The target is the copper chaperone PCu(A)C from Magnetovibrio sp., possibly a single domain of the protein, and the binder is a 70-residue minibinder.

Target sequence: MSKPERKNQIKKILFFVSLIFFVQNAAYAADIIRVGDLVLSNAWGRTSTSIKRPSAVYLQIRNTSSISDRLIMVHTPIAKRGELHSHLIENGVIKMRHLKHINIPATKVTSLKPGGLHVMLFGLNSLLKKGDKFPISLTFENAGQATVLVHIEDVGSMKLNKNKTRHAH

Starting design: DEEELEKEVREFFKKNKGIKGPNEFPAAFIKDRLKHLDLSEEEVLKEMKEFLKENMDEFEAIYYELAEEQ

Folding the sequences together gives this model.
Amino acid sequence: MSKPERKNQIKKILFFVSLIFFVQNAAYAADIIRVGDLVLSNAWGRTSTSIKRPSAVYLQIRNTSSISDRLIMVHTPIAKRGELHSHLIENGVIKMRHLKHINIPATKVTSLKPGGLHVMLFGLNSLLKKGDKFPISLTFENAGQATVLVHIEDVGSMKLNKNKTRHAH
Amino acid sequence: DEEELEKEVREFFKKNKGIKGPNEFPAAFIKDRLKHLDLSEEEVLKEMKEFLKENMDEFEAIYYELAEEQ
Repeated sequence: MSKPERKNQIKKILFFVSLIFFVQNAAYAADIIRVGDLVLSNAWGRTSTSIKRPSAVYLQIRNTSSISDRLIMVHTPIAKRGELHSHLIENGVIKMRHLKHINIPATKVTSLKPGGLHVMLFGLNSLLKKGDKFPISLTFENAGQATVLVHIEDVGSMKLNKNKTRHAH
Repeated sequence: DEEELEKEVREFFKKNKGIKGPNEFPAAFIKDRLKHLDLSEEEVLKEMKEFLKENMDEFEAIYYELAEEQ
């Protein structure tokens, strides 16, 4: 068996083992998960009215280590792909960024939250309704892979009602 | 109302398919919405900041829905 052929078989075996491990860990998806020195908690996502509309996922990541980490990949069986995104203020205007990673600074809590850092899930398999739950797998550069349970919440539609509060005196 | 605002966003996207990018589209929508007002640059930036702070998460989702349908 040639070197290239053996390497391809090893990669296939490692891929299948990784998939089996992910499926098994999905049965243990919980609201609070430790992975290495990271504590993942309060994972939730937005309702979706269309499978064509990506959904956002948020969570808290506490790094109890003196060593920084990086969130580098997300995956879930309920979507085709997950991406890491941010909203940043540039010259007073909020800008969207697609990120290759999210830094997880040592000894701090990194919050993925509305208006900031978040996961985007593209290609949903079905509509996401309030009360739905699903696993999401997070891959950290140092801590490794963990799976948390995401709870779907209703956050409402776009609004332009700031003027209503100004007229209400 | 909320449903009417989303309908306006979808209509703006249909009429302005040449505006590409998740940051360019919301800025163009807000500027178009304010174009009939005689606002200073500072006033436009204030209104844009307030609107995006309130709505950017949903605007992002709608933008990518529309863009991926192309």

Every structure and binding outcome here comes from computation rather than experiment.

The starting design sits on the target mainly through its third helix. There, binder E60 hydrogen-bonds to target H85, H87 and H118, while binder E58 and E65 form salt bridges with target R53, and E58 also with target R46. Binder N55, F59 and I62 lie against target M158, as does L5 from helix 1. Binder P22 and N23 cover target M96. Each trial makes replacements in the reference, the best design so far.

## Trial 1: D38G

With D38G, the binder is far less likely to bind, by the model. D38 lies in a binder loop with no steady target contact, yet the variant cannot be placed with confidence. The contacts do not explain this, though glycine's flexibility may unsettle the binder's fold.

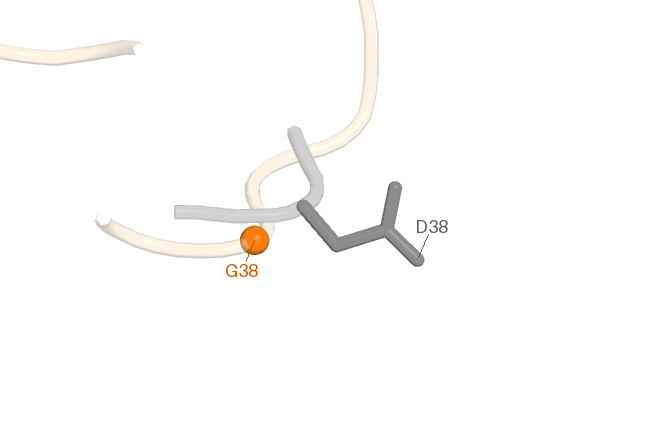
D38G laid onto the reference pose, with the old side chain gray, the new one orange, and no target residue (blue in these close-ups) near enough to draw. The close-ups each come from a single predicted structure, whose polar contacts are dashed; the text counts only contacts that most of the models share.

## Trial 2: E6L, D57L, I62W

E6L, D57L and I62W together rank far lower, and no reliable pose emerges. In the reference, E6 in helix 1 pairs with target R53, D57 hydrogen-bonds to target H87 and the G115 backbone, and I62 rests on target M158. Leucine side chains cannot make those polar bonds, and tryptophan may crowd the interface. Any of these could be responsible.

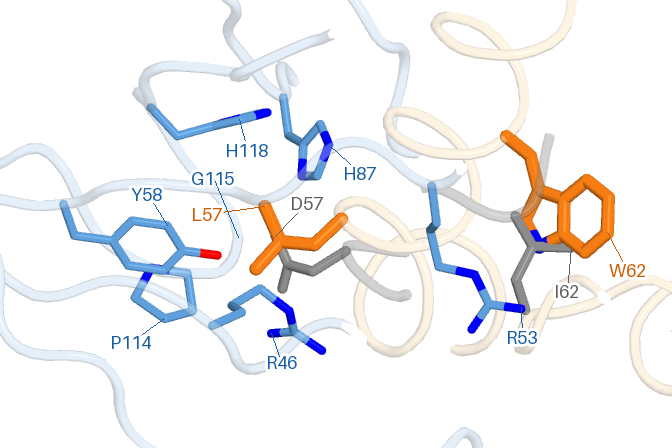
D57L and I62W laid onto the reference pose, near target R46, R53, H87 and G115.

## Trial 3: E6V, R33H, F51L

The modelled interaction gets much weaker with E6V, R33H and F51L. Valine removes the charge that pairs with target R53. Leucine shrinks the helix 3 side chain lying on target L160, a residue that binder R33 only grazes from helix 2. The variant's placement is too uncertain to show which change matters.

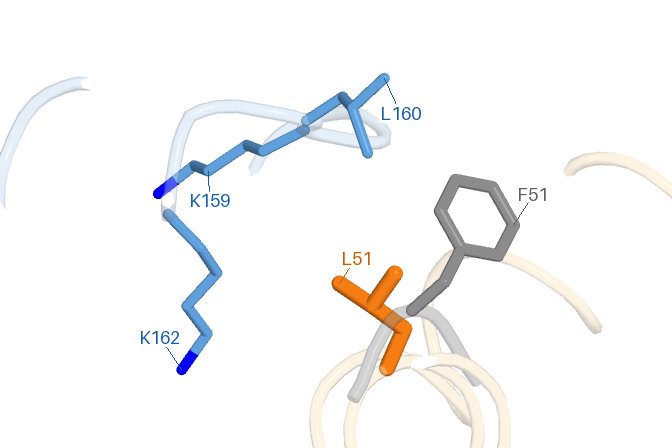
F51L laid onto the reference pose, beside target K159, L160 and K162.

## Trial 4: R33K, E58K, E69D

Predicted affinity decreases sharply with R33K, E58K and E69D, and the model finds no convincing pose. Binder R33 and E69 hardly reach the target, whereas E58 forms salt bridges with target R46 and R53. Repulsion between a lysine and those arginines is a plausible cause, although it is not tested alone.

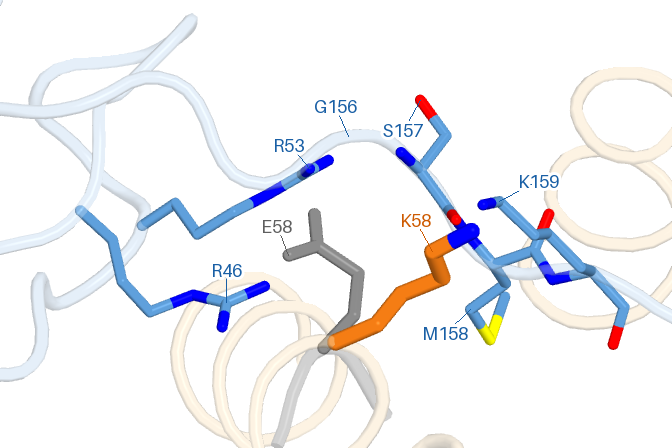
E58K laid onto the reference pose, near target R46, R53 and M158.

## Trial 5: E58T, E65D

Combining E58T and E65D gives a design predicted to bind far more weakly, with no dependable pose. Both sit in helix 3 and originally pair with target R53, and E65 also hydrogen-bonds to target S50. Threonine gives up the charge and branches next to the backbone, which helices tend to disfavor. Aspartate keeps the charge but may fall short of its partners. The starting design remains the reference.

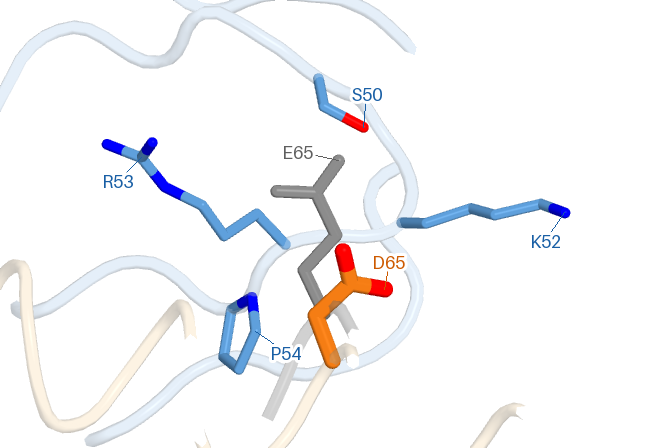
E65D beside target S50, K52, R53 and P54.

## Trial 6: A27Q, M56A, A61I

A27Q, M56A and A61I rank higher, and the variant becomes the reference. Q27 in helix 2 reaches target V93, where alanine had no steady contact. In helix 3, the smaller A56 stays against target H87 and I94 but leaves M96. I61 keeps the contact with target R53 and adds M120, plausibly filling nonpolar space that alanine left open.

Elsewhere, binder D57 gains a hydrogen bond to target Y58, while the salt bridges from binder E58 to target R53 and binder E68 to target R81 disappear. Better packing may outweigh these losses, but no single replacement can take the credit.

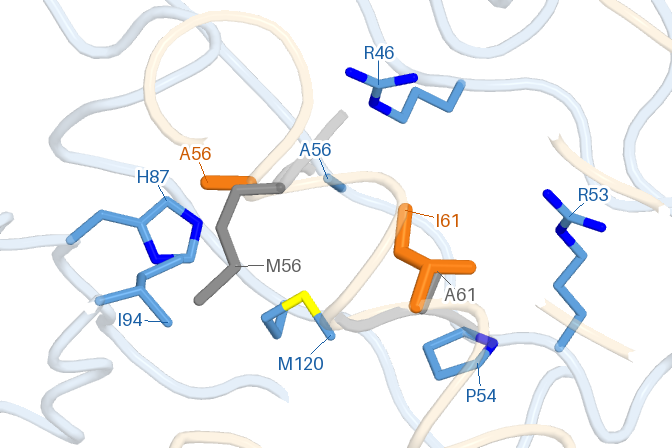
M56A and A61I among target R53, H87, I94 and M120.

## Trial 7: E58H

E58H leaves predicted affinity about the same. Histidine gives up the salt bridge to target R46, but hydrogen-bonds to the target G156 backbone and lies against S157 and M158. Binder P22 also slips off target M96. The new contacts seem to offset the losses, so a negative charge is not essential here. The reference keeps E58.

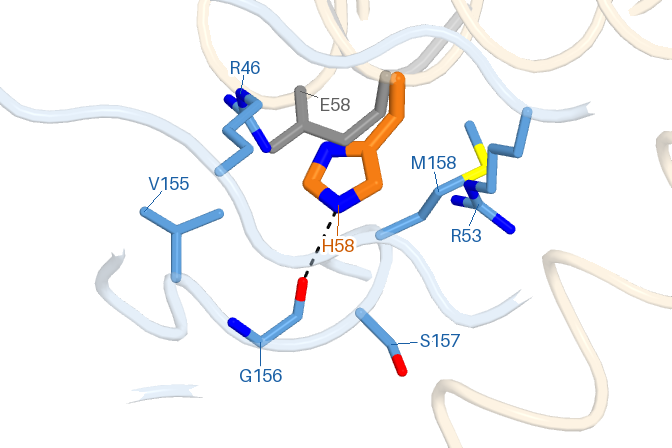
E58H with target R46, G156, S157 and M158.

## Trial 8: E6D

By the model, E6D makes binding neither more nor less likely. The shorter acid in helix 1 loses its salt bridge to target R53 and only brushes M158. Binder E58 regains its bridge to R53, which may compensate. The E6 bridge therefore looks dispensable, and its loss alone is a doubtful explanation for trials 2 and 3. The reference is unchanged.

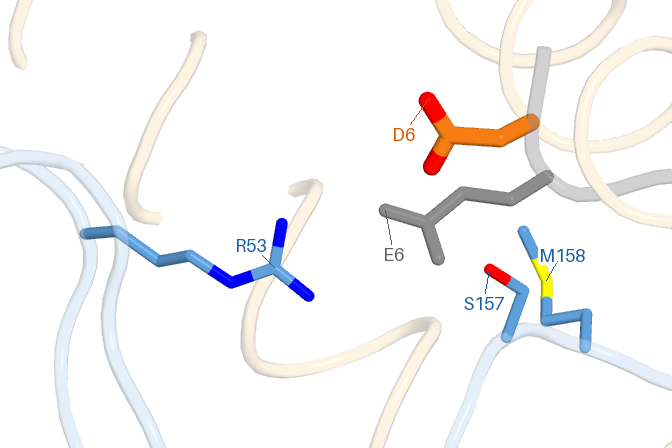
E6D near target R53, S157 and M158.

## Trial 9: N55L

After N55L the modelled interaction is far weaker, and the binder has no trustworthy placement. N55 in helix 3 lies against target M158 and K159 and hydrogen-bonds to the K159 backbone. Leucine is similar in size but has no amide, suggesting that this stretch of target backbone needs a polar partner.

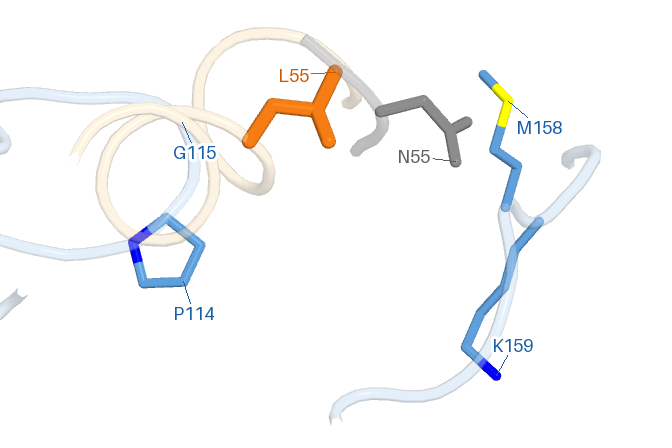
N55L laid onto the reference pose, near target P114, G115, M158 and K159.

## Trial 10: A56K, I62M, Y64F

The set A56K, I62M and Y64F ranks much lower and yields no credible pose. All are in helix 3. Lysine puts a long, charged chain where alanine fits against target H87 and I94. Methionine fitted there at the start, so charge is a likelier problem than length. I62 only skims target R53 and M158, and phenylalanine retains the ring that meets target P54 and F122, but neither change can be cleared.

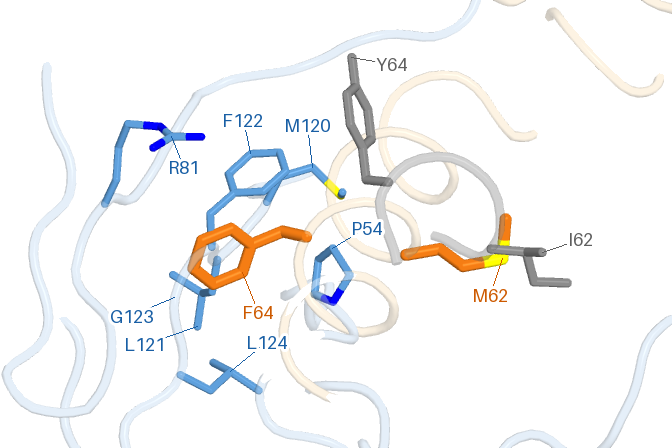
Y64F and I62M laid onto the reference pose, with target P54, R81, M120 and F122.

## Trial 11: E58D, E65Q

With E58D and E65Q, predicted affinity increases, and both are carried forward. D58 keeps the salt bridge to target R46 and the contact with M158. Q65 still lies along target K52 and R53, exchanging its salt bridge to R53 for a hydrogen bond. Binder E68 also settles against target K52.

Glutamine preserves the reach that aspartate lacked in trial 5, so length may matter more than charge at position 65. The gain belongs to the pair.

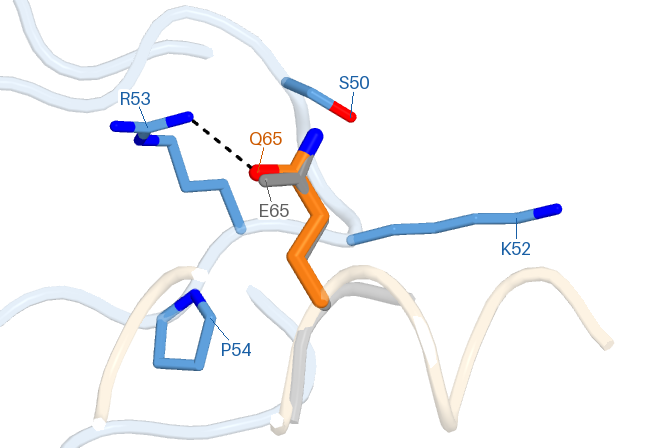
E65Q alongside target S50, K52, R53 and P54.

## Trial 12: E60S

The E60S variant is predicted to bind much more weakly. From helix 3, glutamate hydrogen-bonds to target H85, H87 and H118 and lies against M96 and M120. Serine loses those bonds and scarcely reaches the site, and a new salt bridge from binder E50 to target K164 does not make up for it. The histidine cluster appears to need a long side chain that accepts hydrogen bonds.

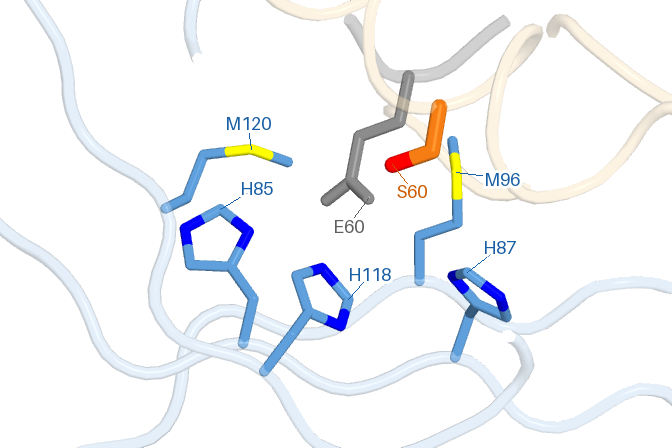
E60S facing target H85, H87, M96, H118 and M120.

## Trial 13: P22M, L39E

P22M with L39E ranks lower. Both lie in binder loops. Methionine touches target M96 just as proline did, and position 39 has no steady target contact before or after. The contacts leave the decline unexplained; losing proline's rigidity or leucine's hydrophobic side chain may affect the binder's own shape.

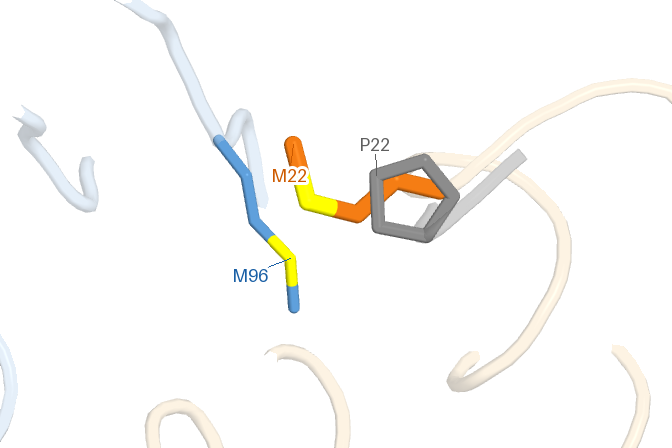
P22M next to target M96.

## Trial 14: E2D, K49E, L52A

The modelled interaction weakens with E2D, K49E and L52A. D2 in helix 1 keeps the contact with target S157. In helix 3, lysine rested on target G92, while E49 only grazes that loop. A52 now contacts target I89 and I94, where leucine only brushed V93 and I94. Meanwhile, binder E54, D57 and I62 lose packing against target K159, H87 and M158, respectively. The helix may sit less well overall, and the reference stays.

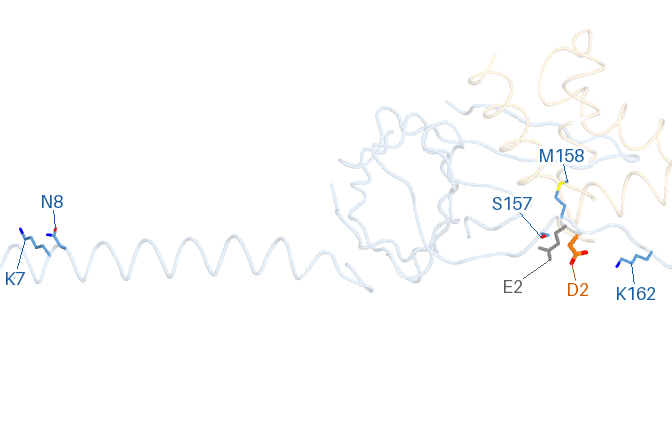
E2D near target S157, M158 and K162.

## Trial 15: K49N

K49N makes the design more likely to bind, by the model, and becomes the reference. Where lysine simply lay against target G92, asparagine hydrogen-bonds to the backbone of target G92 and I94 and nestles against V93 and I94. Binder Y64 also gains target M96, though some packing on target K159 and H87 is lost. An amide can both donate and accept hydrogen bonds, which likely suits this exposed backbone better than lysine or the glutamate of trial 14.

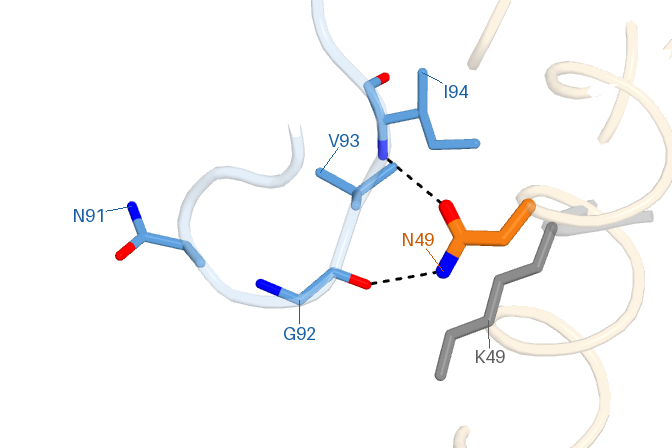
K49N with target N91, G92, V93 and I94.

## Trial 16: P22L, I30L, L52K

P22L, I30L and L52K bring a large decrease in predicted affinity. L22 stays on target M96, and L30 in helix 2 newly reaches target I94. Lysine at binder position 52 leaves I94 for target H87, L88 and I89 and hydrogen-bonds to the G115 backbone. The pose shifts, and binder E2 and L5 lose target M158, with L5 also losing L160. The new contacts may come at the cost of helix 1's seating, though the cause is not isolated.

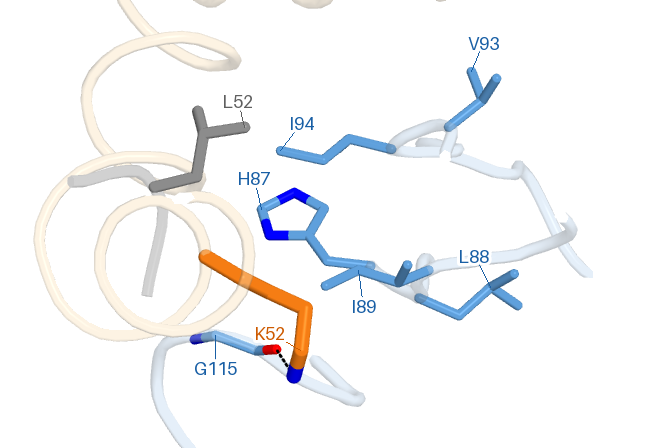
L52K among target H87, L88, I89, I94 and G115.

## The resulting design

The best design comes from trial 15 and carries A27Q, K49N, M56A, E58D, A61I and E65Q. It ranks far higher than the start, and its interface is predicted with confidence.

Final sequence: DEEELEKEVREFFKKNKGIKGPNEFPQAFIKDRLKHLDLSEEEVLKEMNEFLKENADDFEIIYYQLAEEQ

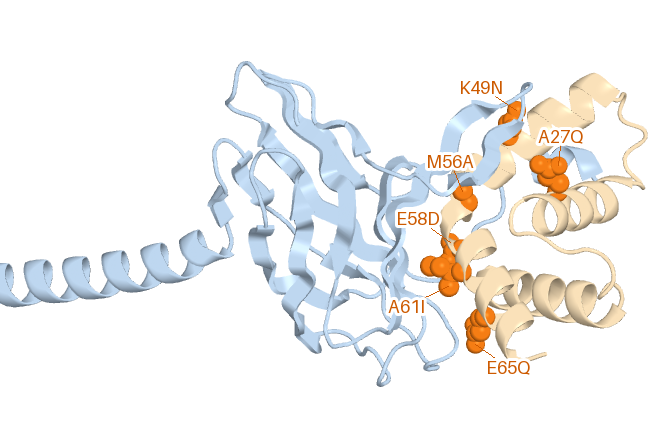
The whole final complex, with the target pale blue, the binder pale orange, and side chains that differ from the start as orange spheres.

## What this target wants

The predictions favor a helix anchored by well-matched polar side chains. The clearest evidence, from single replacements, supports glutamate at binder position 60 for target H85, H87 and H118, and asparagines at 55 and 49 for the target backbone at K159 and at G92 and I94.

Evidence from combined replacements favors a small residue at binder 56 against target H87, isoleucine at 61 against target M120, and glutamine at 65 along target K52 and R53. Binder 58 accepts aspartate, glutamate or histidine near target R46. The best design also keeps binder D57 bonded to target Y58 and G115, L52 on target I94, Y64 on target P54 and F122, and L5, F59 and I62 around target M158.

The predictions argue against serine at binder 60, leucine at 55 and glycine at 38, even though that loop position makes no steady target contact. Lysine at binder 52, 56 or 58 and replacement of P22 also look risky, though each appears only alongside other changes.